Reshaping a nanobody's interface with a bacterial CheW-like protein

The starting design is a nanobody that rests its three CDR loops and part of its framework against a bacterial CheW-like protein. Both the structures and the binding outcomes described here come from computation, and none has been measured.

Target sequence: MAEQCQMHENLSEILQTVKQQDQQEQIIEIEEKFIQLVIILLAEHYYAFYGSAIKEIVTVPEIAYVPGMPDYILGVIYIRGDIESVLDLRRILKLPQNVMTKRSRIIIGEAAELRSGLLVDSVEDVLEIPEDQISASSAILDEDRAGYIRGESSYKGKELIILDIEKIFEKLFGH

Starting nanobody: EVQLVESGGGLVQAGGSLRLSCVASGIILSNRLHAWYRQPPGNERDWVATIPIGQIIYADSVKGRFTVSRDNAKNTLYLQMNSLEPEDTATYYCWDHNEKIWGQGTLVTVSS

A model of the two together, with the target as the first chain:
């Protein structure tokens, strides 16, 4: 190492470069565990999904009604030649019902081999947080919601409940 | 002008299987929203399954036992019914969302 520098100043430059590379590797390891969250509103409370489970977010098009389907399925929509179901998250989570507004969005989720749209009141933010800021869900949650929760965190000083799209889809569409 | 015609119904013992067909004329089935329904004797029509959706959605009472499919070359929808139970006794109908039409129905009777 030092001998190719052949001079005192060259050796110092080589050593400083090695230290910088080591520090860069340590910095990279420290920053490795971030999770992307998509922050939504449902019934005036903050929820989130992992961004990794979201294919896209669209404005609400005309929803085609199919008589007799379960009430948590609003109907179907056409997206680029595909037909997707639209789930009523408020009804699935047993939250108060509401009328769709111009802020309403459909989040197209995909997990494992399952895919569907999720109607939300609004999309508030997309951000990344350290994984260690996600904790186990509170014991306050009832049985109907606990099966859909991945964890919790905070957003703008308020409770943030992180939903698990894969668990939602498996319970509703699974074998 | 537009017609849906179901067939394949009949009498079957519990635990048996049947495959129903719904042949369409006057419309092309591909990329259209269709569903299977059934009407038990003396009751209203119940939803069975919806086609096509990112994945096919089934009523809870038939999940794992019934399978829907489409053959675009034959312009035909299918309902494969396995592990039939007496409660599956009904007239089965296919339905087209765009035209808001039903077929004439095909009767399935499951004896115990």
């Amino acid at each position: 190492m030092a001998e190719q520098c052949q001079m005192h100043e060259n050796l110092s430059e080589i050593l400083q470069t090695v230290k910088q590379q080591d520090q860069q590797e340590q910095i990279i390891e420290i920053e490795e565990k971030f999770i992307q969250l998509v922050i939504i509103l449902l019934a005036e409370h903050y929820y989130a999904f992992y961004g990794s489970a979201i294919k896209e977010i669209v404005t609400v098009p005309e929803i085609a009604y199919v008589p007799g389907m379960p009430d948590y399925i609003l109907g179907v929509i056409y997206i680029r030649g595909d037909i997707e179901s639209v789930l009523d998250l408020r009804r699935i989570l047993k939250l108060p019902q509401n009328v769709m507004t111009k802020r309403s969005r459909i989040i197209i989720g995909e997990a494992a081999e399952l895919r569907s749209g999720l109607l939300v009141d609004s999309v508030e933010d997309v951000l990344e947080i350290p994984e260690d800021q996600i904790s186990a869900s509170s014991a306050i949650l009832d049985e109907d919601r606990a099966g859909y929760i991945r964890g919790e965190s905070s957003y703008k000083g308020k409770e943030l409940i992180i939903l698990d799209i894969e668990k939602i889809f498996e319970k509703l569409f699974g074998h | 002008e537009v017609q849906l015609v179901e067939s394949g119904g009949g009498l079957v013992q519990a635990g048996g299987s049947l495959r129903l067909s719904c042949v369409a004329s006057g419309i092309i089935l591909s990329n259209r929203l269709h569903a299977w329904y059934r009407q038990p004797p003396g009751n209203e029509r119940d939803w069975v399954a919806t086609i096509p959706i990112g994945q096919i959605i089934y009523a809870d009472s038939v999940k794992g036992r019934f399978t829907v499919s489409r053959d675009n070359a034959k312009n035909t929808l299918y309902l494969q019914m396995n592990s039939l139970e007496p409660e599956d006794t009904a007239t089965y109908y296919c339905w087209d969302h765009n035209e808001k039409i039903w077929g004439q129905g095909t009767l399935v009777t499951v004896s115990s």

Residues are numbered sequentially along each chain, without an antibody numbering scheme. The binder's Tyr37, Trp47, Thr50 and Trp95 cover the target loop running from Pro67 to Pro70. CDR2 lies along the target strand carrying Ile83 and reaches toward target Arg115 and Phe173, while Leu33 in CDR1 leans on target Val66 and Val76. Each mutant changes only the binder and is compared with the incumbent, the best design so far.

The first mutant combines N31R, T50L, G54T and W95F. Asn31 grazes target Tyr78, Gly81 and Ile83, Thr50 rests on target Met69, Gly54 makes a backbone hydrogen bond with target Ile83, and Trp95 covers target Pro67. Predicted binding is much weaker. No reliable pose emerges, so the loss cannot be traced to any one change.

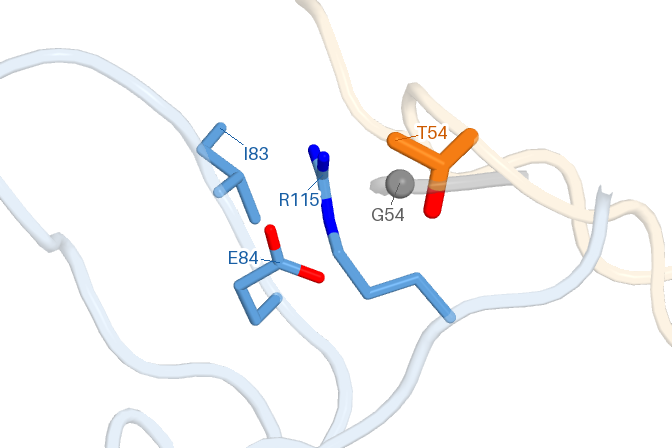
G54T beside target Ile83, Glu84 and Arg115, with the old side chain gray, the new one orange and the target's residues blue. In every panel, a dashed line is a polar contact in that particular model; the text counts only contacts that most of the models share.

Next come N31L, G54S and Q55E. The first two revisit the positions by target Ile83, while Gln55 hydrogen-bonds to the backbone of target Arg115 and touches target Phe173. The set is computed to be highly unfavorable, and its placement is uncertain. Glutamate lacks glutamine's hydrogen-bond donor, which may matter beside a backbone carbonyl.

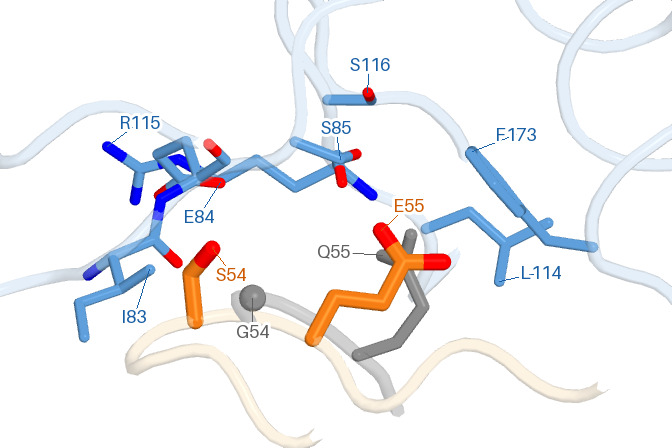
Q55E and G54S, laid onto the earlier design's pose, near target Ile83, Arg115 and Phe173.

I53N alone replaces a CDR2 side chain lying against target Val76 and Ile83. The predicted effect is about neutral, and the starting design stays. Asn53 gives up Val76, meets target Asp82 and Ile83, and makes a backbone hydrogen bond with the latter. Polar contact seems to offset the lost hydrophobic contact.

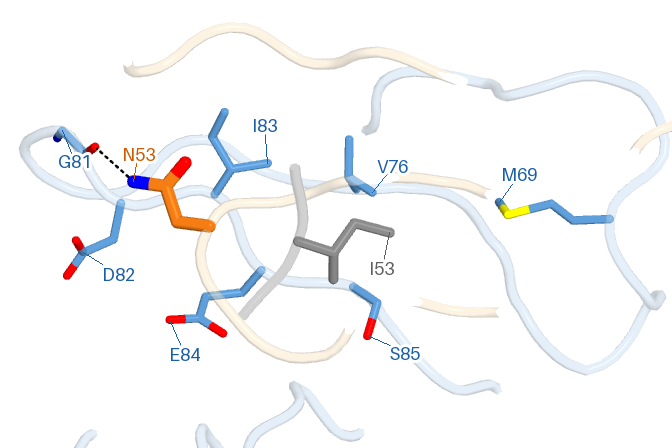
I53N with target Val76, Asp82 and Ile83.

Another mutant joins G54S, Q55N and N98Q. Gly54 and Gln55 bond to the target backbone at Ile83 and Arg115, and Asn98 in CDR3 skims target Tyr78. It outperforms the incumbent in silico, and all three changes are carried forward. Ser54 keeps the backbone bond, adds hydrogen bonds to target Ile83 and Glu84, and touches target Arg115. Asn55 retains the Arg115 bond, while Gln98 has no lasting contact. A small hydroxyl plausibly suits this polar strand, though the earlier G54S mutant shows that it guarantees nothing.

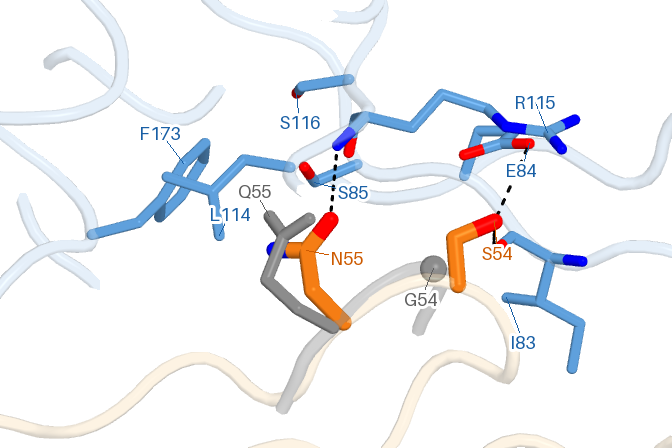
Q55N and G54S with target Ile83, Glu84, Arg115 and Phe173.

N31K, I53N and H97F follow. Asn31 lies lightly against the target around Gly81, Ile53 contacts target Ile83, and His97 in CDR3 contacts target Ala64. The predicted effect is strongly negative. With no dependable pose, there are no contacts to explain it.

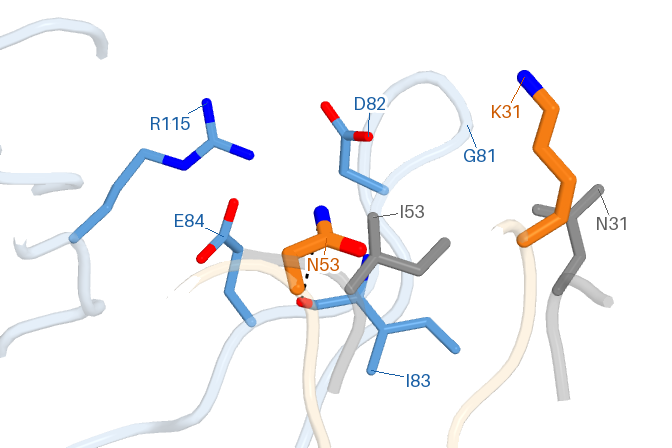
I53N and N31K near target Gly81, Asp82 and Ile83.

R32Y, T50K, I53V and I57Y are tried together. Arg32 brushes target Tyr78 and Ile83, Thr50 meets target Met69, Ile53 meets target Ile83, and Ile57 nestles among target Met69, Ile73 and Phe173. The mutant underperforms badly in silico and finds no convincing placement. Burying a lysine's charge beside methionine is one possible cost.

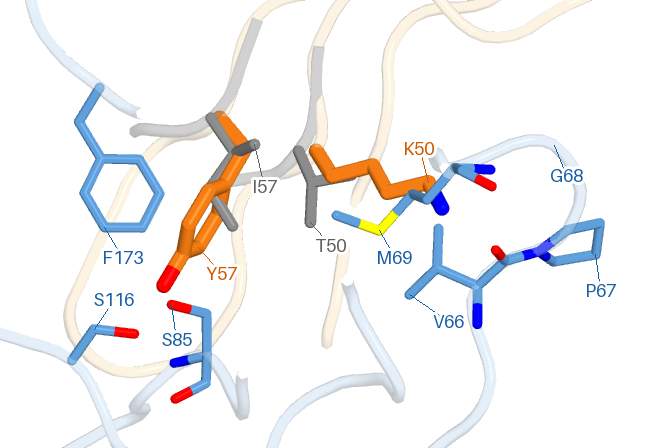
I57Y and T50K, laid onto the earlier design's pose, near target Met69 and Phe173.

The next set is R32Y, L33E, P52Y and I53F. Leu33 contacts target Val66 and Val76 and has a backbone hydrogen bond to target Tyr78; Pro52 and Ile53 lean on target Ile83, which Arg32 only brushes. Predicted binding is far weaker, again without a trustworthy pose. A carboxylate facing valines could be costly, as could crowding from the new rings.

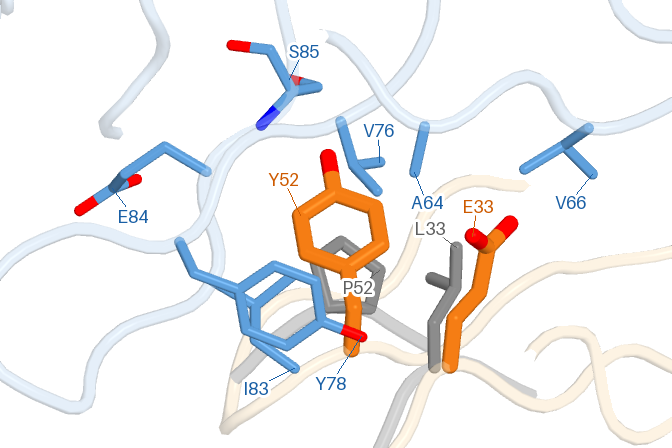
L33E and P52Y, laid onto the earlier design's pose, near target Val66, Val76 and Ile83.

H97F is now tested alone, at the position touching target Ala64. It is computed to be very unfavorable. Phe97 reaches target Val66, but the binder's Trp95 loses both Val66 and Pro67 on the target. In this pose the new ring appears to gain its contact at a neighbor's expense.

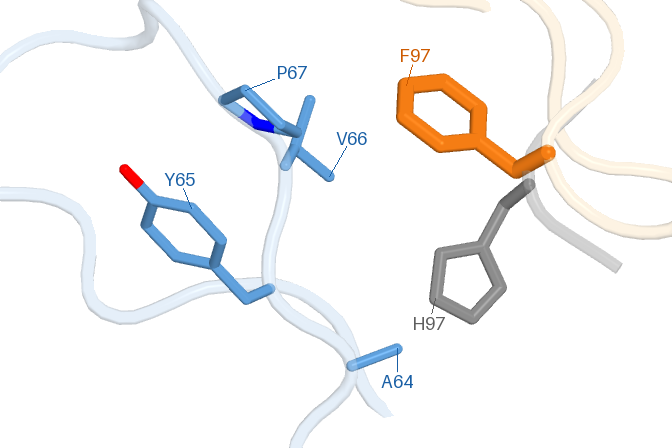
H97F beside target Ala64, Val66 and Pro67.

The following mutant pairs H97F with P52I, I53N and I56T. His97 touches target Ala64, Pro52 and Ile53 touch target Ile83, and Ile56 has no stable partner. Predicted binding is stronger, and this becomes the incumbent.

The pose shifts, letting Phe97 sit among target Ala64, Val66, Val76 and Ile83. Ile52 spans target Ile83 and Ser85, and Asn53 and Thr56 bond to the target backbone at Ile83 and Phe173. Some contacts go, including Ser54's bond to target Glu84. The likely lesson is that phenylalanine suits this hydrophobic patch once the binder sits differently. I53N and H97F already appeared together with N31K, which hints that P52I or I56T helps, but neither is isolated.

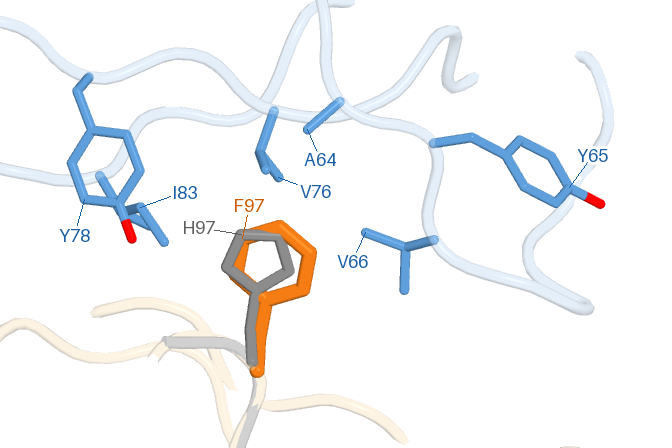
H97F among target Ala64, Val66, Val76 and Ile83, with the old binder laid onto the new pose.

N31K alone alters a CDR1 residue that now just grazes target Ile83. Predicted binding is essentially unchanged, and the incumbent stays. Lys31 only skims target Asp82 and Ile83, so the opposite charges apparently form no useful salt bridge.

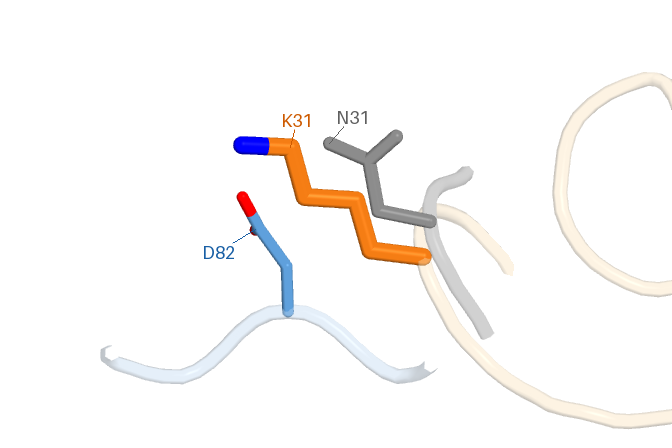
N31K beside target Asp82.

R32H changes the adjacent residue, which has no persistent target contact in this pose. The predicted effect is positive, and the change is kept. His32 makes no lasting contact either, but the binder's Asn31 gains hydrogen bonds to the target backbone at Gly81 and Ile83. The benefit seems indirect, perhaps through letting CDR1 settle in a better position.

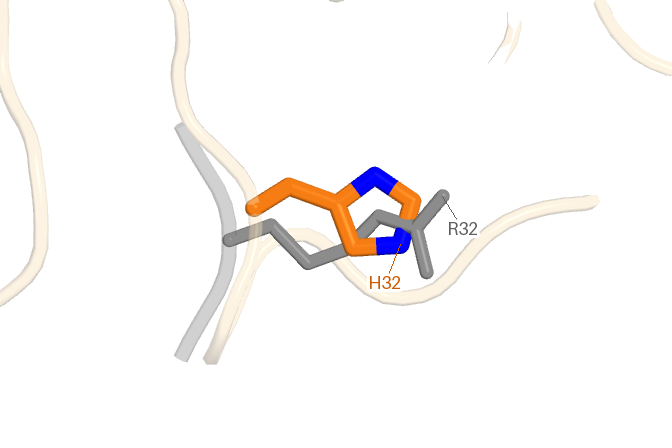
R32H, with no target residue close enough to be drawn.

T50Y, T56M and F97L come next. Thr50 rests on target Met69, Thr56 now skims target Leu172 to Gly174, and Phe97 lies on target Val66, Val76 and Ile83. The mutant falls far short of the incumbent in silico. Tyr50 and Met56 add hydrogen bonds to the target backbone, but Leu97 hardly reaches the hydrophobic patch and Asn31 loses its bonds. The additions apparently cannot repay those losses.

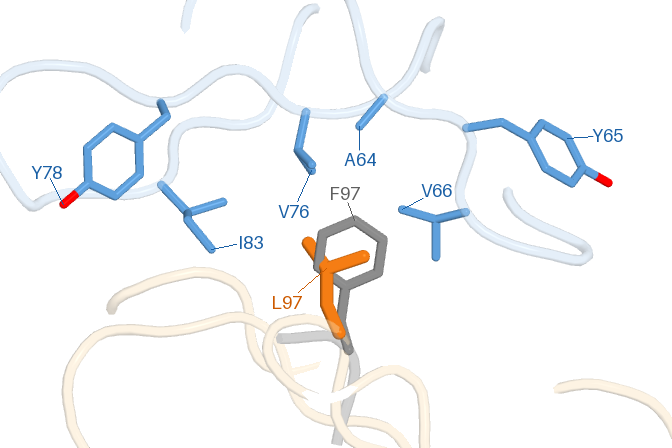
F97L facing target Val66, Val76 and Ile83.

Another combination is N31D, N55D and F97M. Asn31 bonds to the target backbone at Gly81 and Ile83, Asn55 does so at Arg115, and Phe97 fills the hydrophobic patch. Predicted binding is much weaker. Both aspartates lose the backbone bonds, probably because a carboxylate cannot donate to a carbonyl as an amide can. Met97 reaches target Ala64 and Val76 but leaves Val66 and Ile83.

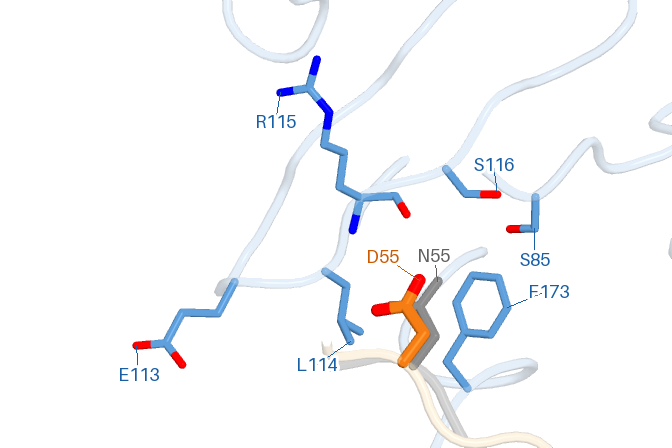
N55D near target Leu114, Arg115 and Phe173.

I57Q alone replaces the CDR2 side chain resting on target Pro70 and Phe173. The change is computed to be strongly unfavorable. Gln57 contacts target Met69, Ile73 and Phe173 and bonds to the backbone of target Leu172, so lack of contact is not the explanation. Stripping water from an amide in this hydrophobic spot may cost more than the bond returns.

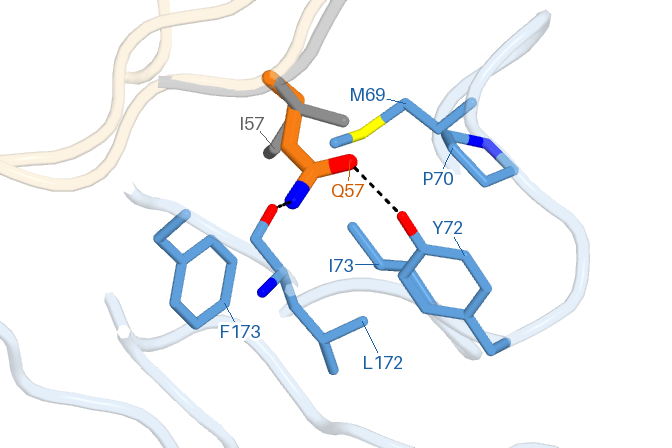
I57Q among target Met69, Pro70, Ile73, Leu172 and Phe173.

N31T, T56I, Y58M and Q98L are made together. Asn31 holds its backbone bonds, Thr56 and Tyr58 brush the target around Gly174, and Gln98 brushes target Tyr78 and Ile83. The predicted effect is negative. Ile56 picks up target His175 and Leu98 stays marginal, while Thr31 and Met58 have no steady partners. Losing Asn31's bonds is the likeliest cost.

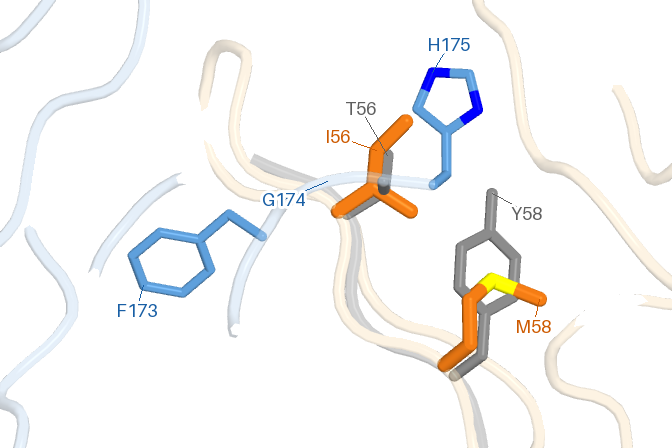
T56I and Y58M near target Phe173, Gly174 and His175.

A further mutant carries L33A, N53L, S54F and Y58D. Leu33 contacts target Val66, Asn53 bonds to the backbone of target Ile83, Ser54 meets target Glu113, and Tyr58 grazes target Gly174. It underperforms by a wide margin in silico. Ala33 moves to target Ile83, the other new residues make only glancing contact, and the backbone bonds from positions 31 and 53 disappear. Hydrophobic bulk seems a poor substitute for those bonds.

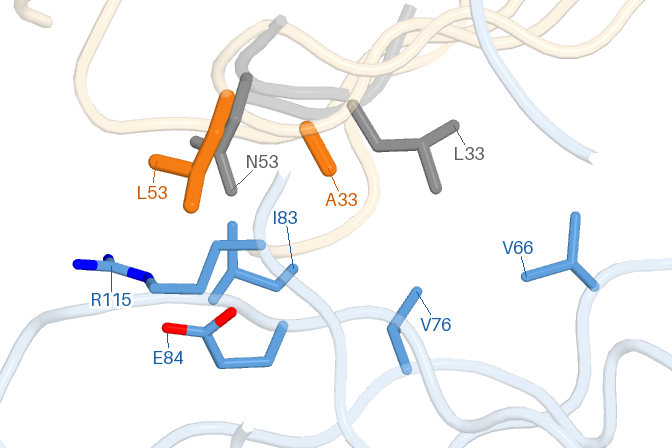
N53L and L33A with target Val66, Val76, Ile83 and Glu84.

L33I, N55P, W95H and F97I follow. Leu33 touches target Val66, Asn55 bonds to target Arg115, Trp95 now only skims target Val66 and Pro67, and Phe97 covers the hydrophobic patch. Predicted binding is weaker. In a shifted pose, Ile33 takes over target Val76 and Ile83, Ile97 keeps only target Val66, and His95 has no stable contact. Pro55 has no donor for the Arg115 bond, and Asn31's bonds also vanish, which together may explain the decline.

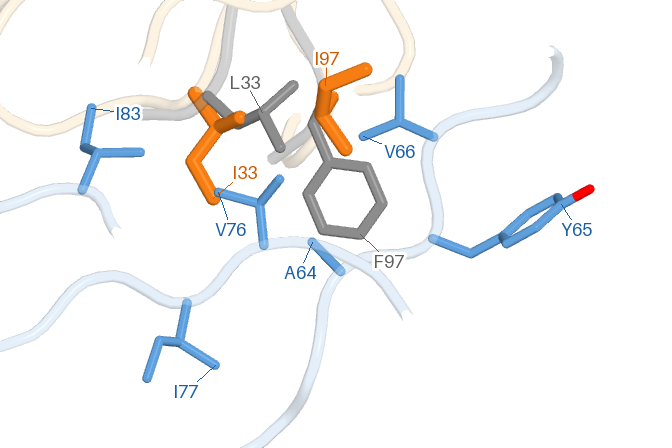
F97I and L33I near target Val66, Val76 and Ile83, with the old binder laid onto the new pose.

L33I is also combined with N55H, I57A and Q98K. Leu33 meets target Val66, Asn55 and Ile57 share target Phe173, and Gln98 lightly touches target Tyr78 and Ile83. The predicted effect is sharply negative. The binder adopts a different pose, with Ile33 and Lys98 on target Ile83, Ala57 scarcely in contact, and His55 among target Met69, Pro70, Ile73 and Phe173. Shrinking Ile57 may have removed an anchor.

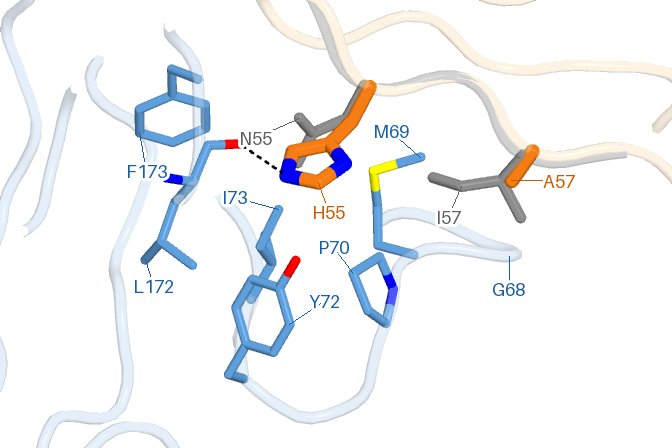
N55H and I57A near target Met69, Pro70, Ile73 and Phe173, with the old binder laid onto the new pose.

The best design overall carries R32H, P52I, I53N, G54S, Q55N, I56T, H97F and N98Q. Its predicted binding is far stronger than that of the starting design, and its interface is modelled with confidence.

Final nanobody: EVQLVESGGGLVQAGGSLRLSCVASGIILSNHLHAWYRQPPGNERDWVATIINSNTIYADSVKGRFTVSRDNAKNTLYLQMNSLEPEDTATYYCWDFQEKIWGQGTLVTVSS

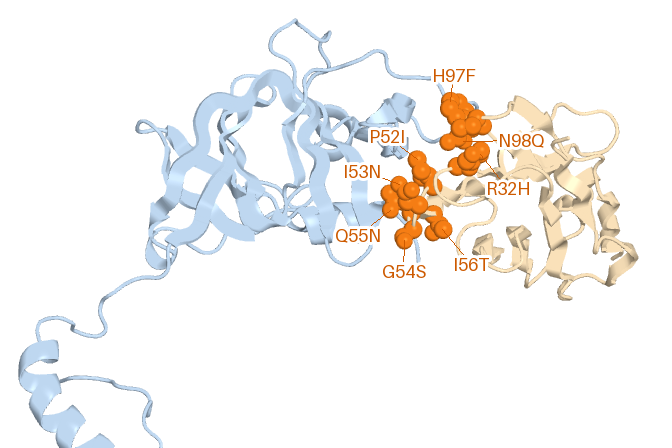
The whole final complex, with the target pale blue, the binder pale orange and the side chains that differ from the start as orange spheres.

The predictions favor a binder that covers the target's hydrophobic patches and hydrogen-bonds to the exposed backbone nearby. Target Val66, Val76 and Ile83 take an aromatic ring at binder position 97, supported by Leu33, though only with the reworked CDR2 and shifted pose. Target Pro70 and Phe173 favor a hydrophobic side chain such as the binder's Ile57. The binder's Tyr37, Trp47 and Thr50 hold the target loop from Pro67 to Pro70.

For the target backbone at Gly81, Ile83 and Arg115, the predictions favor small neutral amides at binder positions 31, 53 and 55, with serine at 54 and isoleucine at 52 alongside. Histidine at binder position 32 appears to help without touching the target.

The clearest things to avoid are glutamine at binder position 57 and phenylalanine at 97 without its supporting changes. Evidence from combined changes also argues against acids at 31, 33 and 55, nonaromatic replacements for Phe97, and bulky side chains at 50 and 54. Across these predictions, a new contact is worth little when it displaces the ones that hold the pose.